A nanobody against a gene transfer agent family protein

The surface our binder covers is mostly helical, with acidic side chains, a hydrophobic patch and a pair of neighbouring tyrosines. It belongs to a bacterial gene transfer agent family protein.

Here is the target: MMKTGQTRHICFDIGETQFPIRPKMALICQIEDEICGLPQLLQKLRGGEWTLCDLVTLVHIILAEEGASYDYYELGDHILAAGSSVYHEKVTAFIALCLGESFRKE

And here is the starting nanobody: QVQLVETGGGLVQAGGSLRLSCATSGFSIRAAFAGWYRQAPGKERELVASIIPNDYTSYADSVKGRFTISRDNAKNTISLEMNSLKPDDTAVYYCNIKRPFSPGETNWGQGTQVTVSS

Computed backbone of the complex, before any changes:
């Protein structure tokens, strides 16, 4: 366990643009203020307690904090086109990374 | 826990204006889907106006051009500006907020009465 590699960021791909997103306290606080505490959010993501609109909302929050303000419906269409499961895995991995569970290399 | 308080209702003459306010507490409304609904006696509650993240708005045909929904994230409030009121707008008006990652949850306030006299 102590020797496993640790991923420091999760890369989000929106069109031709890549966003390497790493845990930052400012982003974490924004997610927790707008949605819920990260442990609870991780449980919801893993337990199916979410909708496709929720997924778009979470990605929208993450990208906006990194300075990318996408139109909500256009972002949703990108997520649908790429496959919502891809983004579900990415946001789940990101929340897990923030909580120190970053043991997976995808 | 979510708390919603609607205010601003009252009696107004046809052609008049009112501004409804929905004060929220216990969570941020920035990422929420929000709407104003109304219910006249003996009728089902109907959507009047909605606002989603990124502040896109939608309106029922019967109020389009007369009503404006808005969000003030700093005050954690959702407002409905109602102009050119008609007797048919008479109803109890309810604020509804849908929190992210809370599927199946429905949060309603107690409502505020709007009465438009001819």
């Amino acid at each position: 366990m102590m020797k496993t590699g640790q991923t420091r960021h999760i890369c989000f791909d929106i069109g031709e643009t890549q966003f390497p997103i790493r845990p930052k306290m400012a982003l974490i606080c924004q997610i927790e203020d707008e949605i819920c505490g990260l442990p609870q959010l991780l449980q919801k993501l893993r337990g199916g307690e979410w909708t496709l609109c929720d997924l778009v909302t979470l990605v929208h929050i993450i990208l906006a904090e990194e300075g990318a303000s996408y139109d909500y419906y256009e972002l949703g269409d990108h997520i649908l086109a790429a496959g919502s499961s891809v983004y579900h895995e990415k946001v789940t991995a990101f929340i897990a990374l923030c909580l120190g569970e970053s043991f997976r290399k995808e | 826990q979510v708390q919603l308080v609607e205010t601003g209702g009252g009696l107004v003459q046809a052609g008049g204006s009112l501004r409804l306010s929905c004060a929220t507490s216990g969570f941020s409304i920035r990422a929420a889907f929000a709407g104003w609904y109304r219910q006249a006696p003996g009728k089902e509650r109907e959507l009047v106006a909605s606002i989603i993240p990124n502040d896109y708005t939608s309106y029922a045909d019967s109020v389009k051009g007369r009503f404006t929904i808005s969000r003030d994230n700093a005050k954690n409030t959702i407002s409905l500006e109602m102009n050119s009121l008609k007797p048919d707008d008479t109803a109890v008006y309810y604020c509804n907020i849908k929190r992210p990652f809370s599927p199946g949850e429905t949060n309603w306030g107690q409502g505020t009465q709007v009465t438009v006299s001819s």

We number residues sequentially along each chain, not by an antibody scheme, and every mutation is in the binder. All the structures and binding changes here are computed, and none is measured in the lab.

We begin in CDR1 with arginine 30 to asparagine. The arginine forms a salt bridge with target Glu34. With this mutation, affinity will probably stay put. Asparagine hydrogen-bonds to the same glutamate, so the positive charge seems dispensable. We keep the starting design.

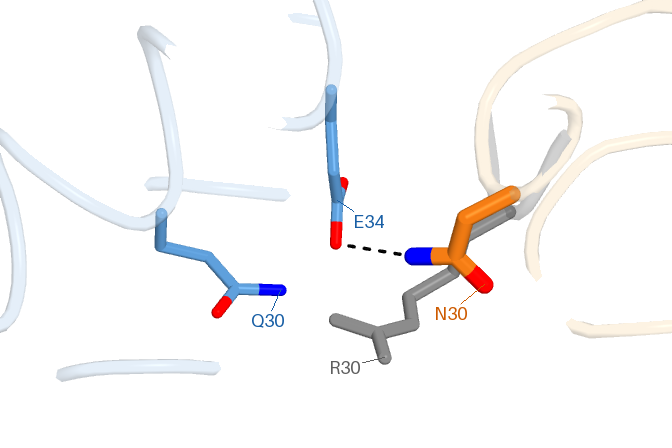
Arginine 30 (gray) to asparagine (orange), with target Gln30 and Glu34 (blue). Only one of the repeated predictions is pictured each time, with dashes for its possible hydrogen bonds; the text counts only contacts that most of the models share.

Next come alanine 31 to serine and phenylalanine 33 to histidine. The alanine grazes target Glu34, Thr57 and Ile61, while the phenylalanine rests on Cys53 and Tyr72. This mutant is predicted to keep its affinity. Serine gains a hydrogen bond to Glu34, but histidine loses Tyr72, so the effects may cancel. We adopt neither.

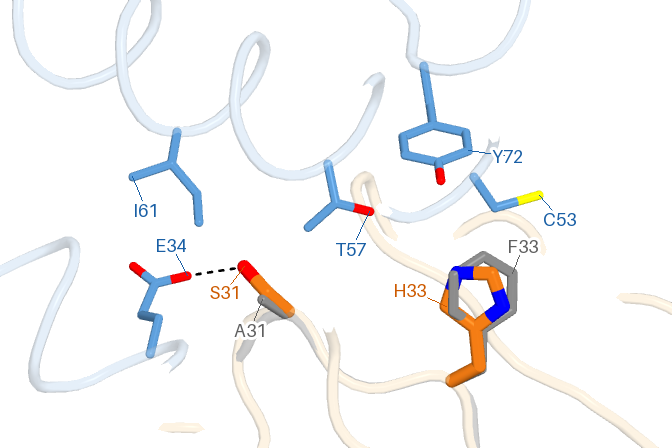
Alanine 31 to serine and phenylalanine 33 to histidine, with target Glu34, Cys53 and Tyr72.

Now take arginine 30 to lysine with phenylalanine 101 to asparagine. Arg30 pairs with target Glu34, and Phe101, in CDR3, nestles among target Ile35, Leu41, Lys44, Leu45, Trp50, Asp54 and Leu58. Carrying both, the binder is severely impaired in predicted binding, and we discard it. No reliable pose emerges. Lysine preserves the charge, so suspicion falls on the small, polar asparagine in a largely greasy pocket.

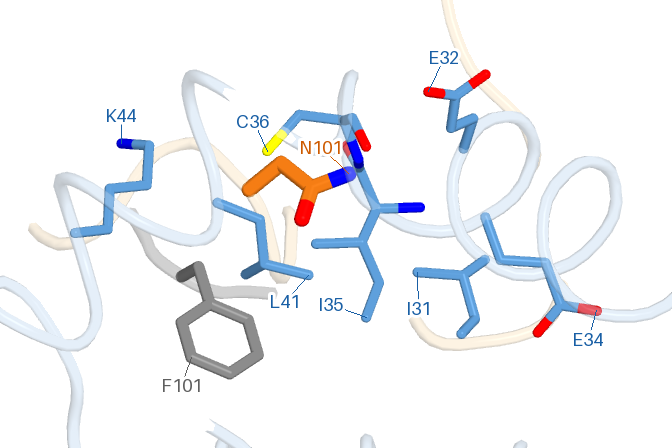
Phenylalanine 101 to asparagine, overlaid on the earlier pose, with target Ile35, Leu41 and Lys44.

Another mutant combines arginine 30 to tyrosine with phenylalanine 101 to asparagine, changing the same salt bridge and pocket residue. Affinity will probably fall steeply, so this one goes too. Again the pose is uncertain. The shared asparagine is the likelier cause, although it is never tested alone.

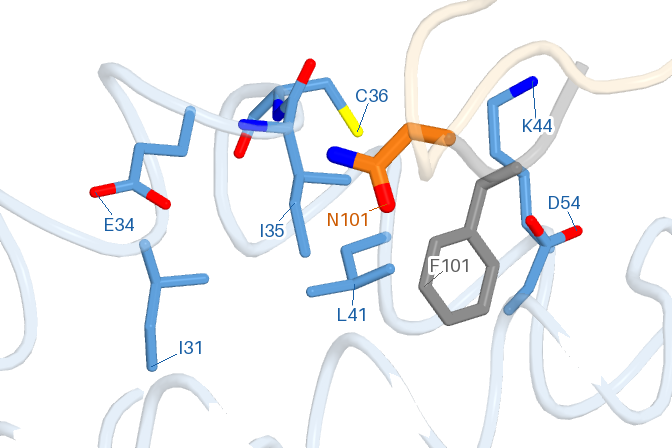
Phenylalanine 101 to asparagine, overlaid on the earlier pose, with target Ile35, Leu41 and Asp54.

Further along CDR3, we try proline 103 to methionine. The proline lies against target Glu49 and Trp50. The mutant is expected to retain its affinity. Methionine touches the same pair, suggesting that either nonpolar side chain serves. Proline stays.

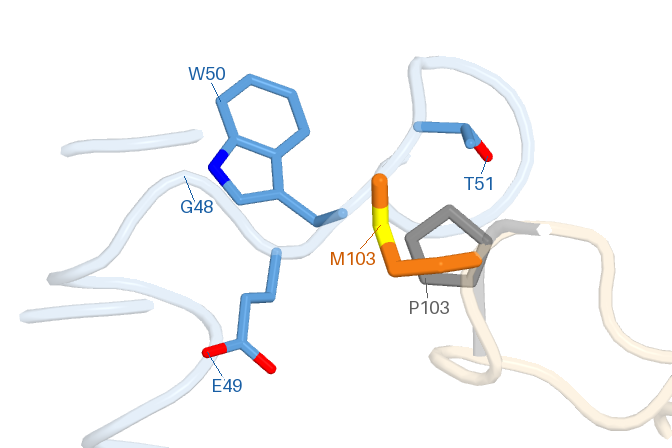
Proline 103 to methionine, with target Glu49 and Trp50.

Consider proline 100 to aspartate with phenylalanine 101 to tyrosine. The proline touches target Ile35, and the phenylalanine occupies the pocket. With these, the binder is far weaker in predicted binding than the starting design, which we retain. There is no dependable pose to inspect. Aspartate may be repelled by target Asp54, or the tyrosine hydroxyl may be awkward to bury.

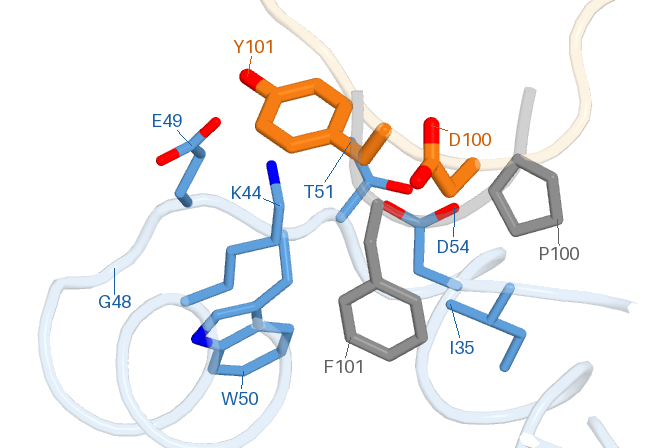
Proline 100 to aspartate and phenylalanine 101 to tyrosine, overlaid on the earlier pose, with target Ile35, Trp50 and Asp54.

Alanine 31 to serine returns, alongside asparagine 54 to glutamate in CDR2. The alanine skims target Glu34, and the asparagine brushes His60 and Tyr70 through Tyr72. Affinity will probably hold steady. Serine again hydrogen-bonds to Glu34 and glutamate leans on His60, apparently to little net effect. Neither is kept.

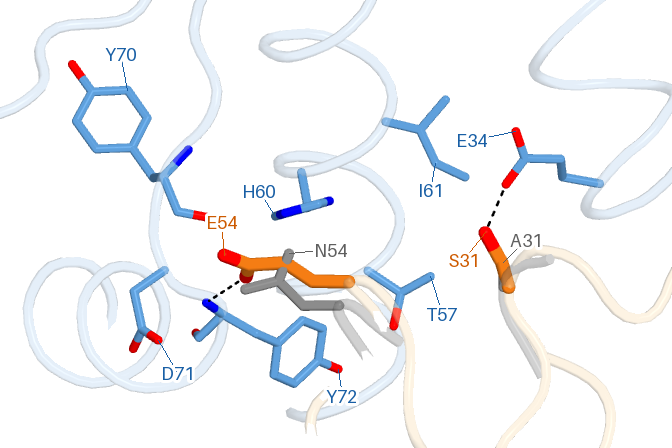
Alanine 31 to serine and asparagine 54 to glutamate, with target Glu34 and His60.

We turn to serine 28 to aspartate. The serine sits against target Asp33 and Glu34. This mutant's predicted affinity is about the same. Aspartate touches only Asp33, and the extra negative charge seems tolerated, perhaps because water can reach it. We stay with serine.

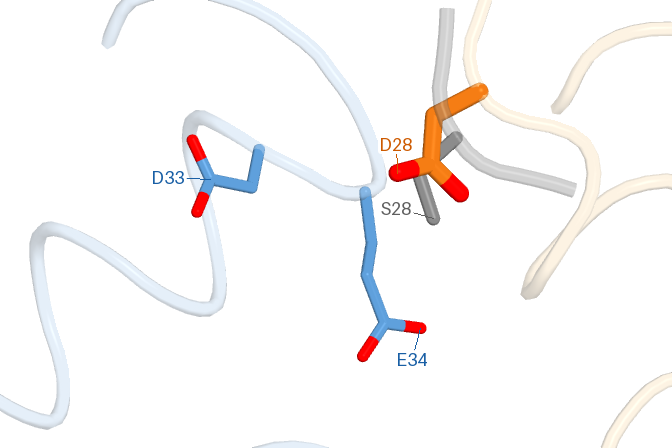
Serine 28 to aspartate, with target Asp33 and Glu34.

Next is isoleucine 52 to serine. The isoleucine spans target Tyr72 and Tyr73. Carrying serine, the binder is impaired in modelled binding. Serine reaches only Tyr73, and although binder Asn54 now meets Tyr72, those rings probably prefer a larger, nonpolar partner. Isoleucine stays.

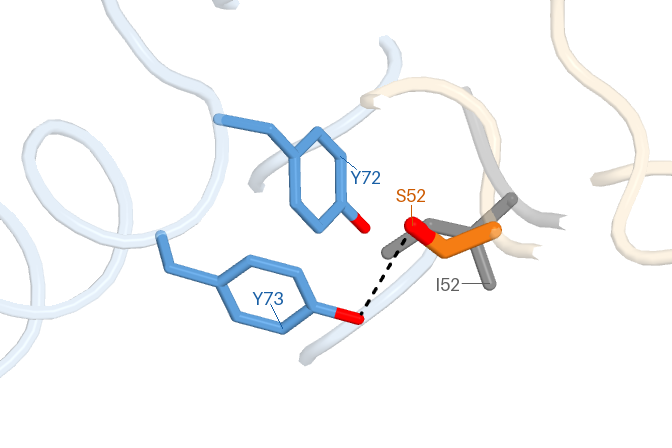
Isoleucine 52 to serine, with target Tyr72 and Tyr73.

Now we pair arginine 30 to aspartate with tyrosine 56 to arginine. The old residues contact target Glu34 and Tyr73, respectively. Affinity will probably be little changed. The aspartate sits near the like charges of target Asp33 and Glu34, while the new arginine forms a salt bridge with Asp71, which may compensate. We keep neither.

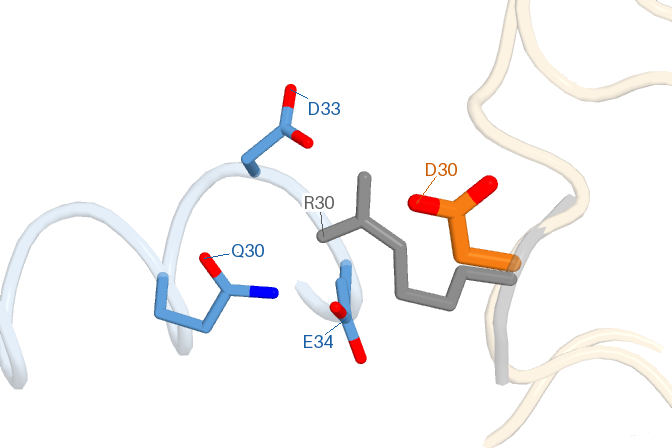
Arginine 30 to aspartate, with target Gln30, Asp33 and Glu34.

Then comes alanine 31 to serine with proline 100 to histidine. The alanine lightly touches target Glu34, Thr57 and Ile61, and the proline meets Ile35. This mutant is predicted to gain affinity and becomes the best design so far. Histidine hydrogen-bonds to target Asp54 and Thr57, while serine bonds to Glu34 and contacts Ile61. Binder Ser28 and Asn54 also gain hydrogen bonds. Earlier mutants with this serine were neutral, which points toward histidine without isolating it.

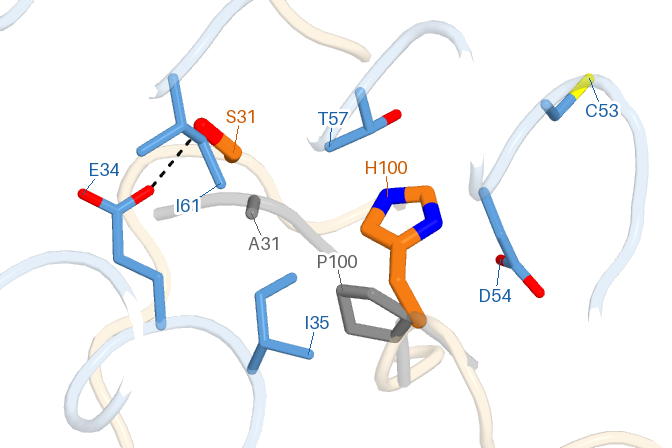
Alanine 31 to serine and proline 100 to histidine, with target Glu34, Asp54 and Thr57.

On that background we make proline 53 to leucine and asparagine 54 to glycine. The proline rests on target Tyr72, and the asparagine now hydrogen-bonds to His60 and the Tyr72 backbone. With both, the binder is improved in predicted binding, and we carry them forward. Leucine covers His60 as well as Tyr72, while glycine makes no lasting contact. Broader packing or a more adaptable loop could outweigh the lost bonds, but we cannot divide the credit.

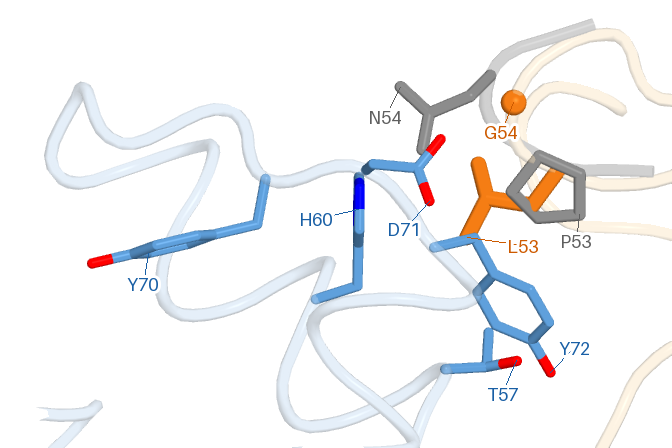
Proline 53 to leucine and asparagine 54 to glycine, with target His60 and Tyr72.

Now try arginine 99 to lysine. The arginine only brushes target Glu34 and Ile35. Affinity will probably drop sharply, so arginine stays. Lysine still grazes Ile35, and these faint contacts do not explain so large a loss. Perhaps arginine helps shape CDR3.

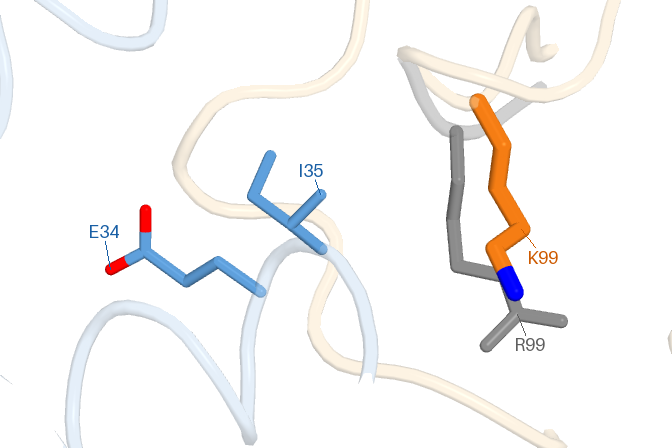
Arginine 99 to lysine, with target Glu34 and Ile35.

Next are histidine 100 to proline and threonine 106 to glutamate. The histidine lies against target Cys53 and hydrogen-bonds to Asp54 and Thr57, while the threonine has no regular target contact. The mutant is expected to lose affinity, and we set it aside. Proline touches Ile35 and Thr57 but cannot make those bonds, a plausible cause. Glutamate stays clear of the target.

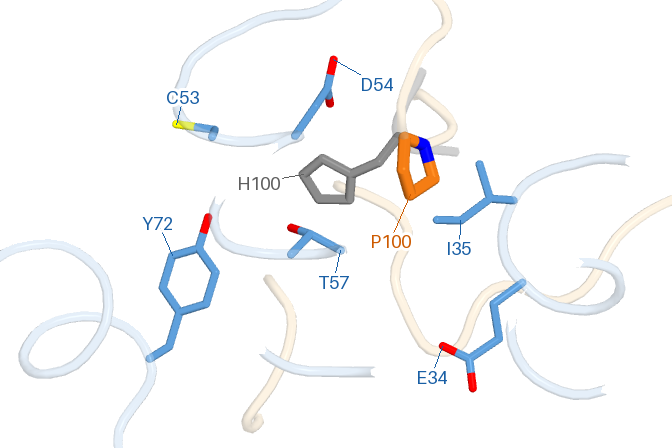
Histidine 100 to proline, with target Ile35, Cys53, Asp54 and Thr57.

We also take histidine 100 to proline alone, replacing the same partner of target Asp54 and Thr57. Against the best design so far, the binder is greatly impaired in predicted binding. Histidine's hydrogen bonds vanish, as does the backbone bond from binder Ser28 to target Asp33. This isolates histidine's value, and we keep it. The contacts do not clearly explain the milder loss with binder Glu106 present.

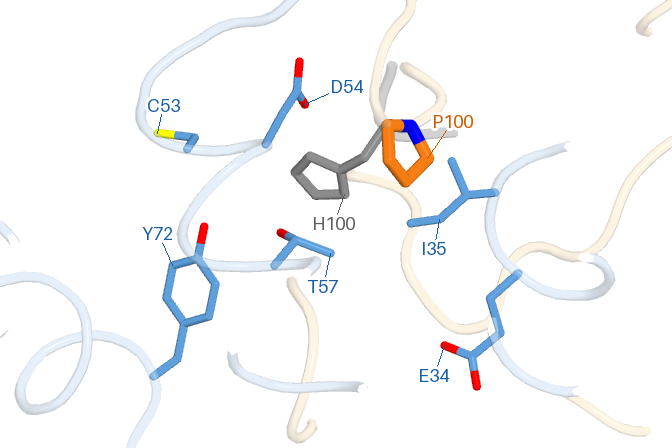
Histidine 100 to proline alone, with target Ile35, Asp54 and Thr57.

Consider serine 28 to asparagine with leucine 53 to valine. The serine's backbone bonds to target Asp33, and the leucine covers His60 and Tyr72. Affinity will probably decrease, so we pass on both. Asparagine makes a different hydrogen bond to Asp33, and valine adds Thr57. However, binder Tyr56 loses target Asp71 and binder His100 loses Cys53, so either mutation may shift the fit.

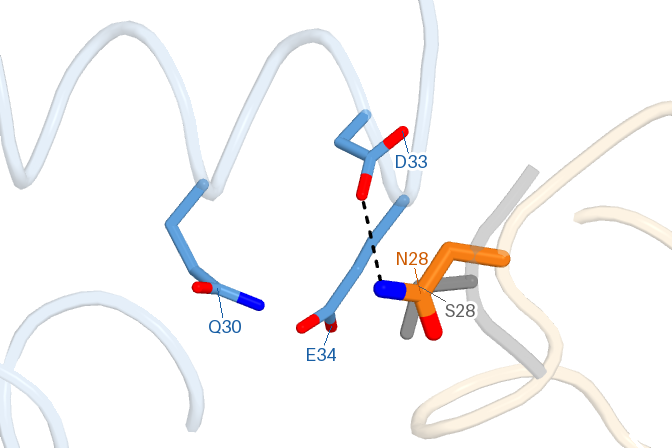
Serine 28 to asparagine, with target Gln30, Asp33 and Glu34.

Now comes phenylalanine 33 to arginine. In the best design so far, this phenylalanine no longer touches the target consistently. The mutant gains predicted affinity, and we adopt it. Arginine makes no stable contact either, so the contacts offer no explanation. Long-range attraction to the acidic surface is one possibility.

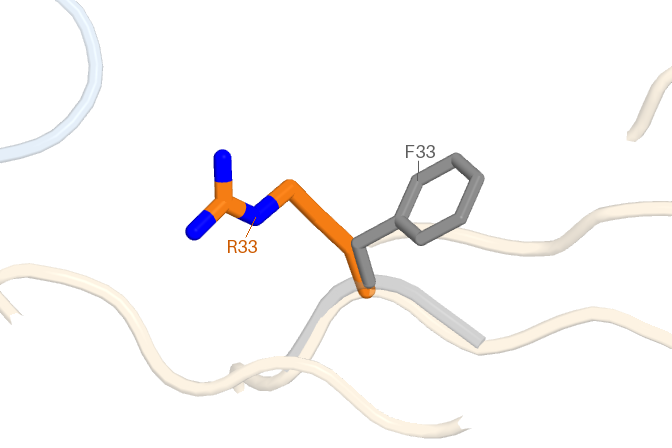
Phenylalanine 33 to arginine, with no target residue close enough to be drawn.

That gives us the overall best design, predicted to bind far better than the start, with a confidently modelled interface. It carries Ser31, Arg33, Leu53, Gly54 and His100.

Its sequence is: QVQLVETGGGLVQAGGSLRLSCATSGFSIRSARAGWYRQAPGKERELVASIILGDYTSYADSVKGRFTISRDNAKNTISLEMNSLKPDDTAVYYCNIKRHFSPGETNWGQGTQVTVSS

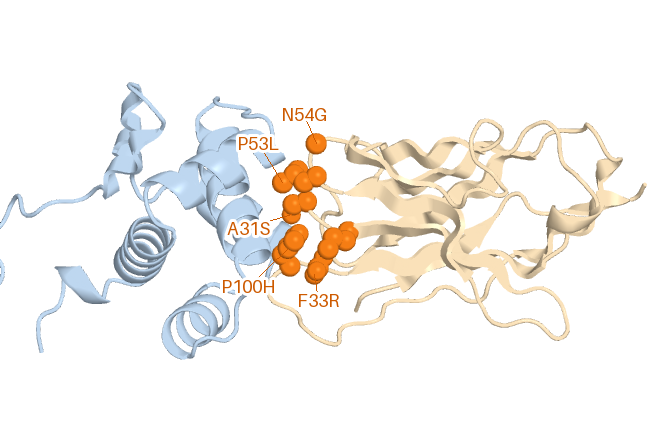
The final complex, with the target pale blue, the binder pale orange and the changed side chains as orange spheres.

So what does this target want? The predictions favor a CDR3 with phenylalanine at 101, filling the pocket around target Ile35, Leu41, Leu45, Trp50 and Leu58, and histidine at 100, bonding to target Asp54 and Thr57. In CDR2, they favor nonpolar bulk at 52 and 53 against target Tyr72 and His60, with glycine accompanying at 54 and tyrosine at 56 meeting target Asp71 and Tyr73. In CDR1, small polar residues at 28 and 31 suit target Asp33 and Glu34, while position 30 appears more forgiving. Arginine is favored at 33 and 99, for reasons the contacts leave open.

The predictions argue against serine at 52, lysine at 99 and proline at 100. They also discourage polar replacements for binder Phe101, though those were only tried alongside other mutations.